# Side-chain changes in a minibinder against a chalcone isomerase domain-containing protein

The target is a chalcone isomerase domain-containing protein from Burkholderiales.

Target sequence: MERDMTSKPTPARKTARHLILATLLTAALPGWSAVDIKGAHFNDTYQLANQSLLLNGAGVRVKIIVDVYAAGLYVPHKEHDATALLGQPGAKSLQIVLLRDLTGEDFADAMVKGFRKNNSDNDIAKFQPKIDELHSLMLGFGTVKKGTTIRIDHAPGAGTRVLVEGVQKGSDLAGEDFYNALLRIWLGGSPVDSELKEALLGGK

Starting binder, the first parent: ELPAFLRAFTEEEYASIRVQVLEGFEIEDDDAQKARFRAIGRSLGLSEDQFQELFFHVLEQFRRMGIYIHIPYG

The two are predicted to dock like this:
């Protein structure tokens, strides 16, 4: 006498489908403000000077049609306005990942040009010794390979630090006002790249 | 070895492309210069990656012709 097969339970199949569905839903949850761009990765936070900084934005420096570097800007509080961002006291970090080989001359020339375009003649004169020191430091980079990470940090109480692959180059350049003047290369009225400025301010 | 799409341009087309690239280099404003080069690539029906390949190939043509182009990449 055959048993009725229509009464066979299927709880295992429902349980397996439920587990698979729950796994897919969990994997789809948005929880990261981290950015991946052109193969460079920027975490959503960065620890500097005993502060936890937030990624304000990240973008790509493009010269003509060539991707030169990706950059991410870390600040104490997210700001979409350059003046408000630069007005924040404390630690900041601009993190650059090269997308092509560059020379120390490329960095040094771009730094001086960008600094002069975005700061008053009085500030340029005031900061000239630090501009010269940073220029000489950058000339000493030699060839900097694609994939190299460069940081331009403000360490409160100490000043501007330039690090290549986590190794500080040169001495601290004192003055939060100098760091803000340097950051105007990217965030000033005549930024090196207007699309990058928008991205660093939390735009596209 | 050149990609096939680069070999498909005639010398007359390359001469026109070289003129457009040289005119683009004269643009001082960085944003305007980027927009001009993007427009050149679009007019040729090229992807951004394909136009980048063409751009470097054209720079090599200039070098072979004894024309030095300095691009301040920083």
């Amino acid at each position: 006498m055959e048993r009725d097969m229509t009464s066979k339970p299927t709880p295992a199949r429902k349980t397996a489908r439920h587990l698979i569905l729950a796994t897919l839903l969990t994997a789809a949850l948005p929880g990261w403000s981290a950015v991946d761009i052109k193969g460079a990765h920027f975490n959503d936070t960065y620890q500097l000077a005993n502060q936890s900084l937030l990624l304000n934005g990240a973008g790509v420096r493009v010269k003509i049609i060539v991707d030169v570097y990706a950059a991410g800007l870390y600040v104490p509080h997210k700001e979409h306005d350059a003046t408000a961002l630069l007005g924040q006291p404390g630690a900041k970090s601009l993190q650059i990942v090269l997308l092509r080989d560059l020379t120390g001359e490329d960095f040094a020339d771009a730094m001086v040009k960008g600094f002069r375009k975005n700061n008053s003649d009085n500030d340029i004169a005031k900061f000239q010794p630090k501009i010269d020191e940073l220029h000489s430091l950058m000339l000493g980079f030699g060839t900097v390979k694609k994939g190299t990470t460069i940081r331009i940090d403000h360490a409160p109480g100490a000043g501007t630090r330039v690090l290549v692959e986590g190794v500080q180059k040169g001495s601290d350049l004192a003055g939060e006002d100098f760091y803000n003047a340097l950051l105007r290369i990217w965030l000033g009225g005549s930024p090196v790249d207007s699309e990058l400025k928008e991205a660093l301010l939390g735009g596209k | 070895e050149l990609p096939a799409f680069l070999r498909a341009f005639t010398e007359e087309e390359y001469a026109s492309i070289r003129v457009q690239v040289l005119e683009g280099f004269e643009i001082e404003d960085d944003d305007a210069q980027k927009a001009r080069f993007r427009a050149i690539g679009r007019s040729l029906g090229l992807s951004e990656d394909q136009f980048q390949e063409l751009f470097f190939h054209v720079l090599e043509q200039f070098r072979r012709m004894g024309i030095y182009i300095h691009i301040p990449y920083g």

Every structure and outcome here is a computed prediction, not a measurement.

## 1. D30→A/K34→N

Does the binder mutant D30→A/K34→N hold the target more tightly than the parent?

Result: Seemingly not; its predicted grip loosens greatly. In the parent's third helix, D30 forms salt bridges with target R61 and K63, while K34 pairs with target D193 and E195. Both charges go, which plausibly explains the loss, though the mutant cannot be placed reliably. The parent stays until a mutant beats it.

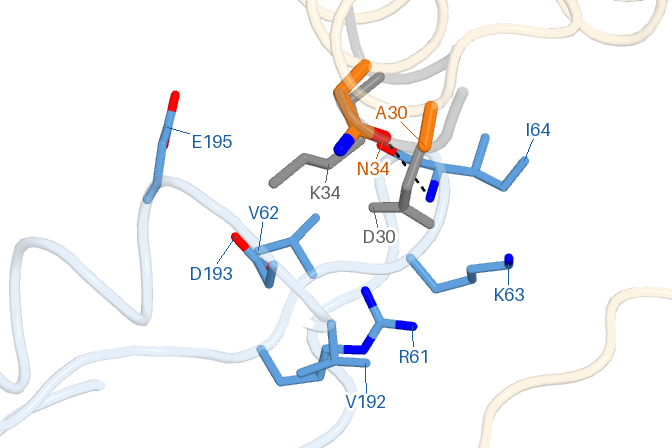
K34→N and D30→A near target R61, K63, D193 and E195, with old side chains gray, new ones orange and target residues blue. Here and below, any dashes link polar atoms that lie close in one sampled model; the description keeps to bonds found in a majority of the models.

## 2. Q52→E/G74→A

Would Q52→E/G74→A be expected to raise or lower binding?

Result: Neither; predicted binding is about unchanged, and the parent stays. In the fourth helix, E52 rests against target I65 as glutamine does. At the binder's tail, A74 gains a backbone hydrogen bond to target R61 and touches D106, while binder F55 loses target V66. These shifts may offset each other.

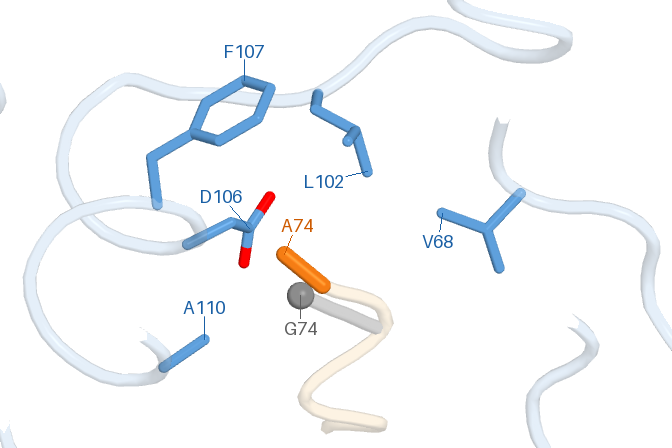
G74→A beside target L102, D106 and A110.

## 3. K34→F/G74→Y

Would K34→F/G74→Y bind better or worse than the parent?

Result: Far worse, by prediction, with no dependable bound arrangement. The parent's K34 lies against target V62 and I64 while its charged tip reaches D193 and E195. Phenylalanine cannot form those salt bridges, though the bulky tyrosine at the tail may share the blame.

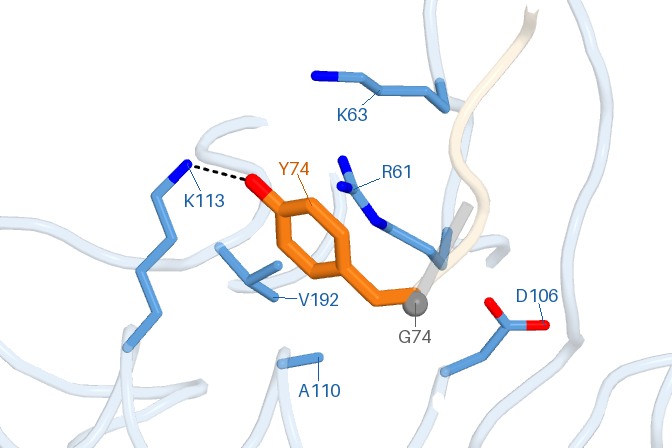
G74→Y among target R61, D106, A110 and K113.

## 4. F55→I/F56→W

Can you tell whether F55→I/F56→W leaves binding better or worse?

Result: Worse, as modelled. Binder F55 spans target I64, I65 and V66, whereas I55 reaches only I65. W56 keeps the contact with target V66, but binder F37 and I71 lose target I65 and I64 respectively. Thinner coverage of this hydrophobic stretch is a likely cause.

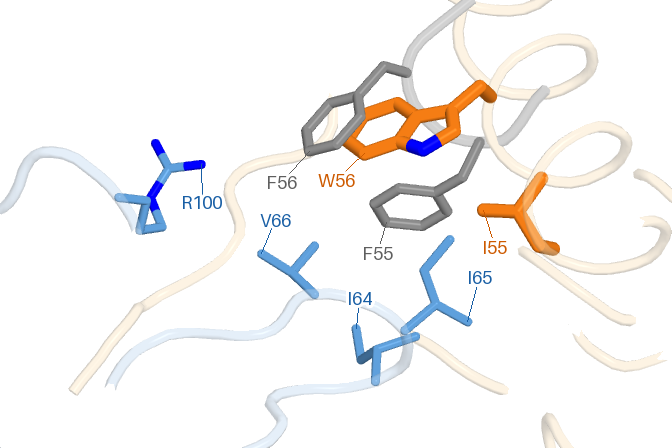
F55→I and F56→W beside target I64, I65, V66 and R100.

## 5. D30→W/F55→W

Does D30→W/F55→W tighten the binder's hold?

Result: Seemingly not; the predicted hold is much weaker. The mutant's placement is too uncertain to read contacts from. Tryptophan cannot replace the salt bridges from D30 to target R61 and K63, and a larger ring at 55 might crowd target I64 through V66.

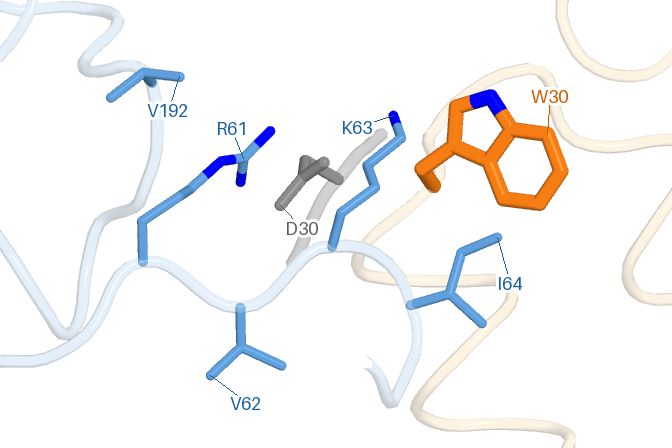
D30→W, laid onto the parent's pose, near target R61, K63 and V192.

## 6. D30→N/Y73→R

Relative to the parent, should D30→N/Y73→R raise or lower binding?

Result: Lower it sharply, the prediction says. N30 is close to aspartate in shape but neutral, and only grazes target R61 and K63. In the binder's tail, Y73 lies against target K63, V66 and R100; R73 instead meets target L102, D106 and the D101 backbone, bringing its positive charge near R100. Lost attraction and added repulsion probably outweigh the new contacts.

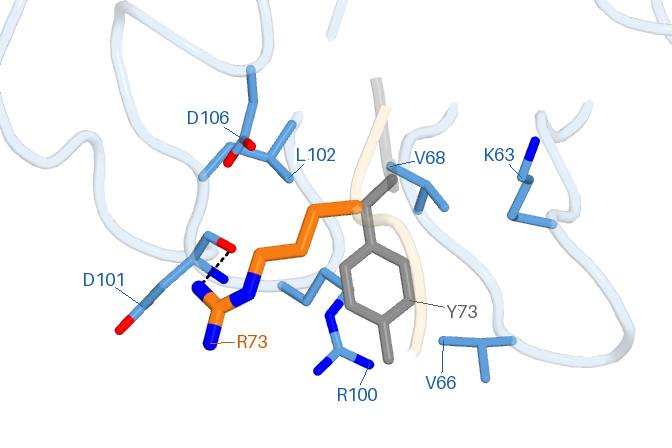
Y73→R among target K63, R100, D101, L102 and D106.

## 7. K34→N/R38→H

Would the K34→N/R38→H mutant bind better or worse?

Result: Worse than the parent, as computed. N34 hydrogen-bonds to the target backbone at V62 and I64, and H38 touches target I65. However, the salt bridges from binder K34 to target D193 and E195, and from binder R38 to E195, disappear. Neutral contacts seem a poor exchange beside this acidic patch.

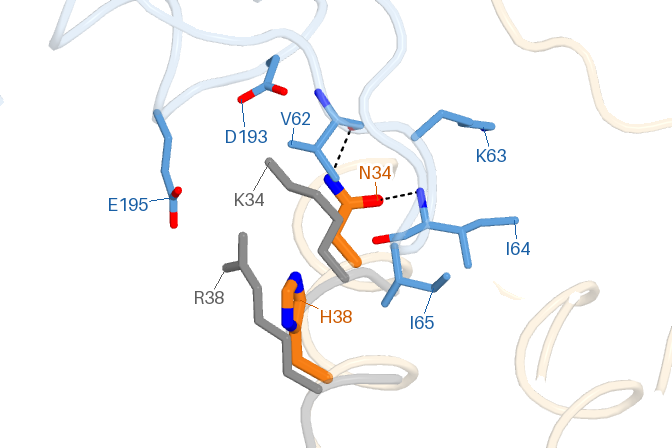
K34→N and R38→H near target V62, I64, I65, D193 and E195.

## 8. Q33→L/G74→Q

Is binding better or worse after Q33→L/G74→Q?

Result: Predicted to be worse. L33 keeps the contact with target I64, and Q74 adds a backbone hydrogen bond to target R61 and a contact with A110. Binder D49 and Y73 also gain partners, so the contacts do not explain the decline.

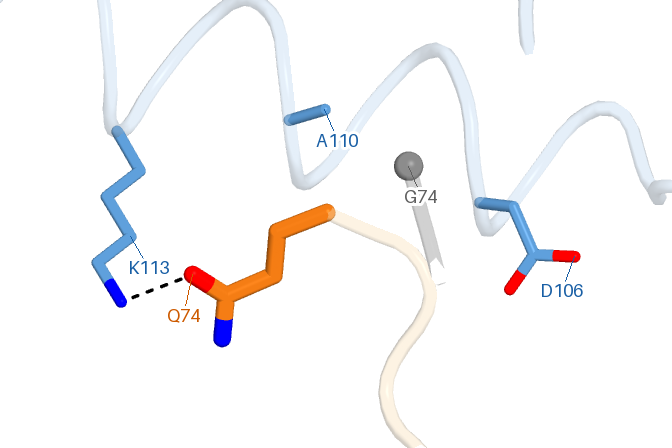
G74→Q beside target D106, A110 and K113.

## 9. I71→W/Y73→E

Does I71→W/Y73→E grip the target more firmly?

Result: Seemingly not; the modelled grip loosens. W71 keeps target K63 and I64 and adds V66, but E73 gives up tyrosine's packing against target K63, V66 and R100. Their nonpolar portions may suit a ring better than an acid, although neither change is tested alone.

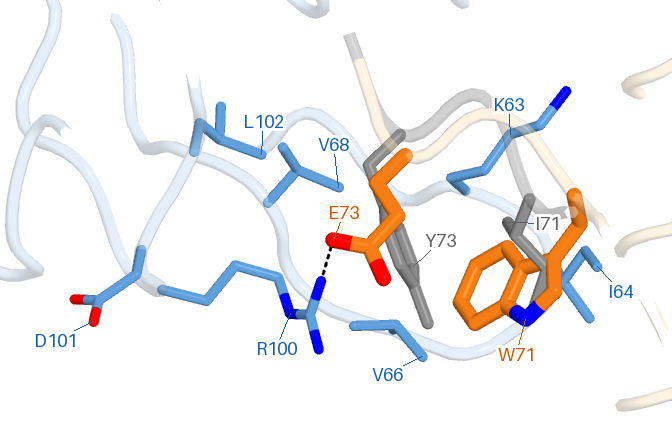
Y73→E and I71→W near target K63, I64, V66 and R100.

## 10. F37→L/Q52→L

Would you expect F37→L/Q52→L to raise or lower binding?

Result: Lower it greatly, by prediction. L52 still meets target I65. In the third helix, F37 covers target I64 and I65, but L37 reaches only I64, and binder K34 loses its salt bridge to target E195. The smaller side chain may let this helix settle less favorably.

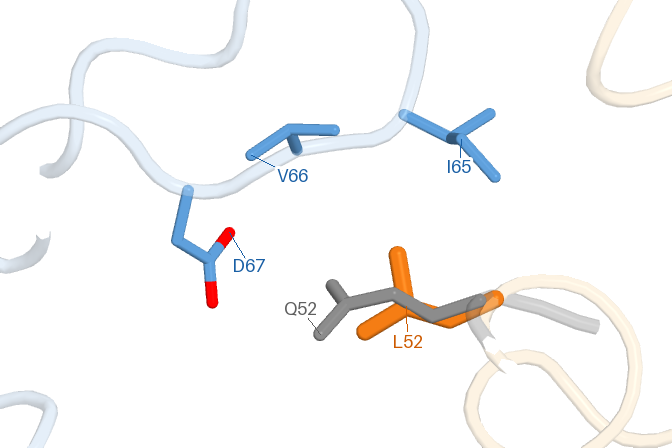
Q52→L beside target I65, V66 and D67.

## 11. F37→M/I71→F

Would F37→M/I71→F make a better or worse binder than the parent?

Result: A worse one, as modelled. M37 retains target I64 and I65, and F71 retains target K63 and I64. Binder Y73 does slip off target K63, perhaps displaced by the new ring, but the contacts offer little further explanation.

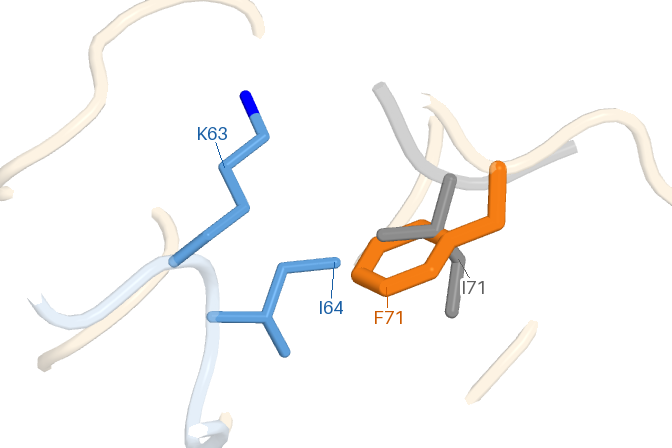
I71→F beside target K63 and I64.

## 12. F25→Y/D30→R

Can you say whether F25→Y/D30→R helps or hurts?

Result: It hurts predicted binding badly. In the second helix, Y25 only brushes target I64, where phenylalanine sits snugly. R30 loses the salt bridges to target R61 and K63 and puts a positive charge beside K63. Repulsion and looser packing may both contribute.

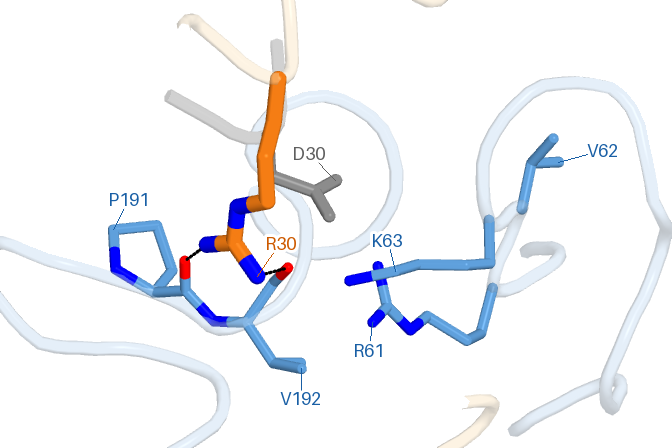
D30→R near target R61, K63 and V192.

## 13. D30→S/Y73→L

Does D30→S/Y73→L hold on more tightly?

Result: Seemingly not; its computed hold weakens. The short, neutral S30 finds no lasting partner on the target. L73 keeps target K63 and R100 and trades V66 for L102. The missing salt bridges are a likely cost, perhaps cushioned by the packing that leucine preserves.

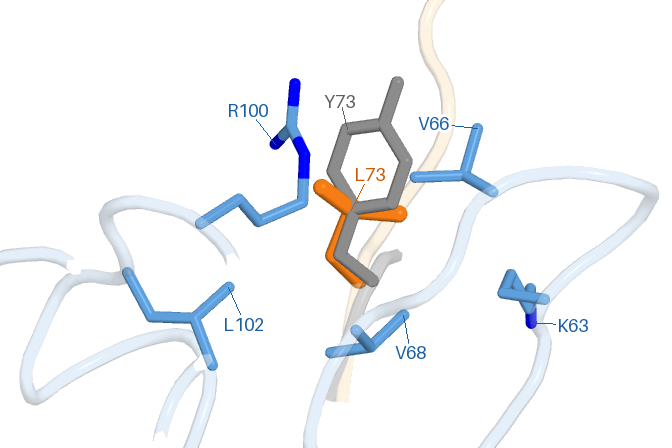
Y73→L among target K63, V66, R100 and L102.

## 14. F37→I/G74→E

Should F37→I/G74→E raise or lower binding relative to the parent?

Result: Lower it steeply, as predicted. E74 gains a salt bridge to target K113, yet I37 loses target I65, binder K34 loses target E195, and binder F55 loses target V66. The resemblance to the L37 mutant suggests that branched aliphatic side chains replace this ring poorly.

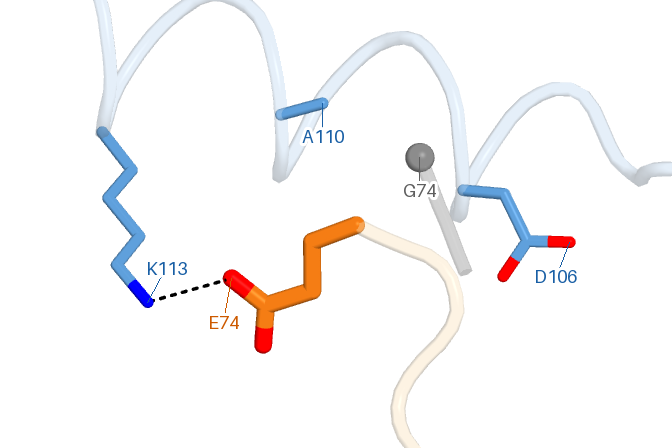
G74→E beside target D106, A110 and K113.

## 15. D30→E/F56→L

Would D30→E/F56→L bind better or worse than the parent?

Result: Better, by prediction, and this mutant becomes the parent. E30 keeps the salt bridges to target R61 and K63 without sitting close to the acidic D193. L56 only skims target V66, while binder K34 gains a hydrogen bond to the target's V62 backbone and binder D49 pairs with target K38. Binder F37 and Q52 lose target I65. Eased repulsion or a small repositioning could explain the gain; neither change is isolated.

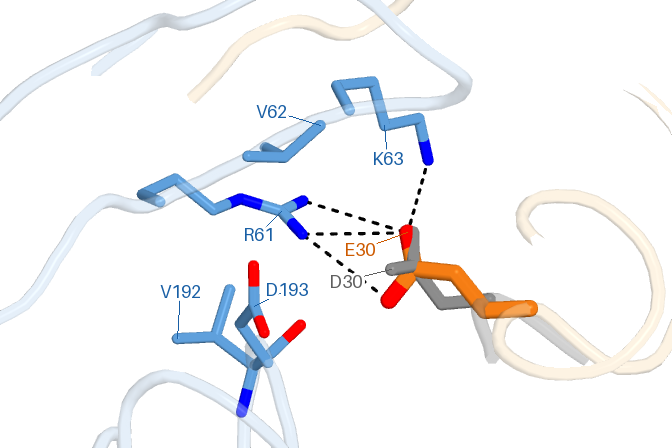
D30→E near target R61, K63 and D193.

## 16. F55→Y/Y73→D

Does F55→Y/Y73→D leave binding better or worse than in this new parent?

Result: Far worse, as computed. Y55 still spans target I64, I65 and V66. D73 abandons tyrosine's contacts with target K63, V66, V68 and R100 and lies near the target's negative D106, while binder P72 and Q52 lose target K63 and D67 respectively. As with E73, an acid looks ill suited here.

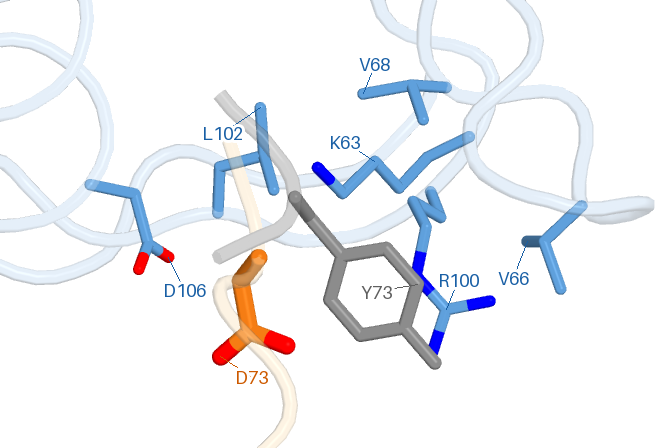
Y73→D among target K63, V66, V68, R100 and D106.

## 17. E30→D/F51→M

Does E30→D/F51→M hold the target more tightly than the parent?

Result: Seemingly yes; predicted binding improves, and both changes carry forward. The restored D30 pairs with target R61 but not K63. M51 touches target I65 as phenylalanine does, and binder Q52 regains I65. Binder K34 no longer sits near the positive target R61, though it loses its hydrogen bond to V62. Flexible methionine may help the fourth helix settle, but the credit belongs to the pair.

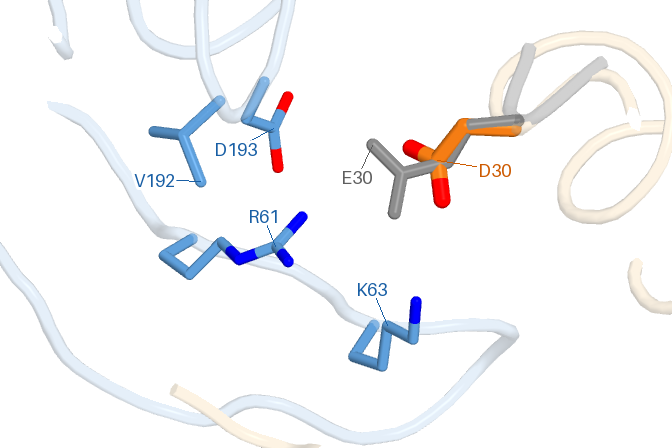
E30→D near target R61, K63 and D193.

## 18. E13→D/Q52→R

Would E13→D/Q52→R be expected to raise or lower binding?

Result: Lower it greatly, as modelled. Binder position 13 makes no lasting contact either way. Q52 fits along target I65, V66 and D67, hydrogen-bonding to the backbone and side chain of D67. R52 makes a salt bridge with D67 and bonds to the I65 backbone, but approaches the positive target K38, which loses its pairing with binder D49. The new charge probably disrupts more than it adds.

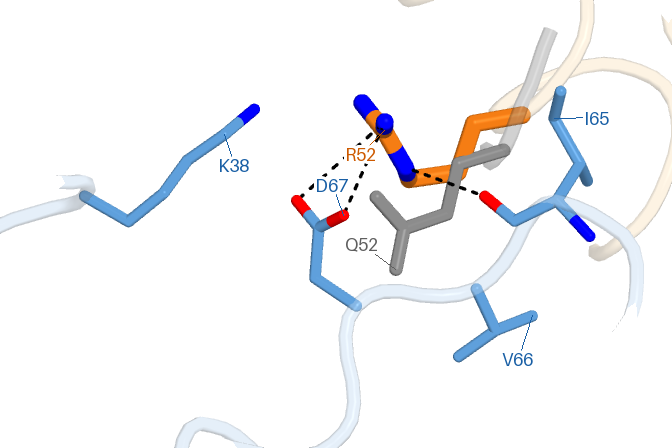
Q52→R among target K38, I65, V66 and D67.

## What this target wants from a binder

The best design is mutant 17, which differs from the start by F51→M/F56→L and is predicted to bind far better.

Final sequence: ELPAFLRAFTEEEYASIRVQVLEGFEIEDDDAQKARFRAIGRSLGLSEDQMQELFLHVLEQFRRMGIYIHIPYG

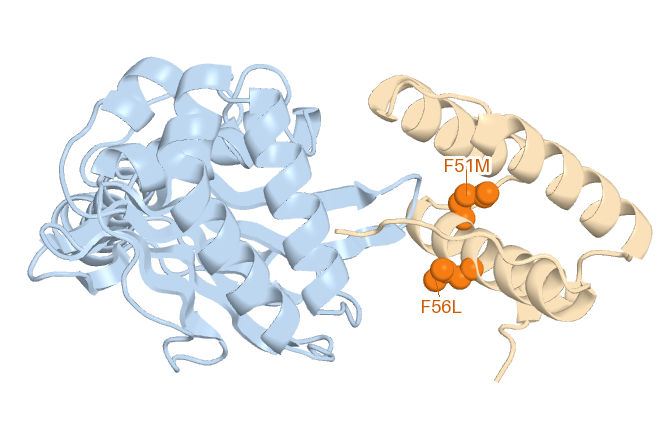
The final complex, with the target pale blue, the binder pale orange and the side chains that differ from the start as orange spheres.

The predictions favor a largely hydrophobic cradle around target I64, I65 and V66, built from binder F25, Q33, F37, M51, F55, L56 and I71. Phenylalanine appears preferable at 25, 37 and 55, while methionine and leucine serve at 51 and 56. In the tail, they favor Y73 lying across target K63, V66, V68 and R100, followed by a small residue at 74.

Around that core, they favor matched charges: an acid at binder 30 facing target R61 and K63, binder K34 and R38 facing the target's D193 and E195 patch, and binder D49 facing target K38. Hydrogen bonds join binder D31 to target S194 and binder Q52 to target D67.

Predicted binding falls in mutants that remove the charge at binder 30 or 34, replace the ring at 37 or 55, put a charge at 73 or place arginine at 52. Because every mutant carries two changes, these preferences for individual positions remain inferences.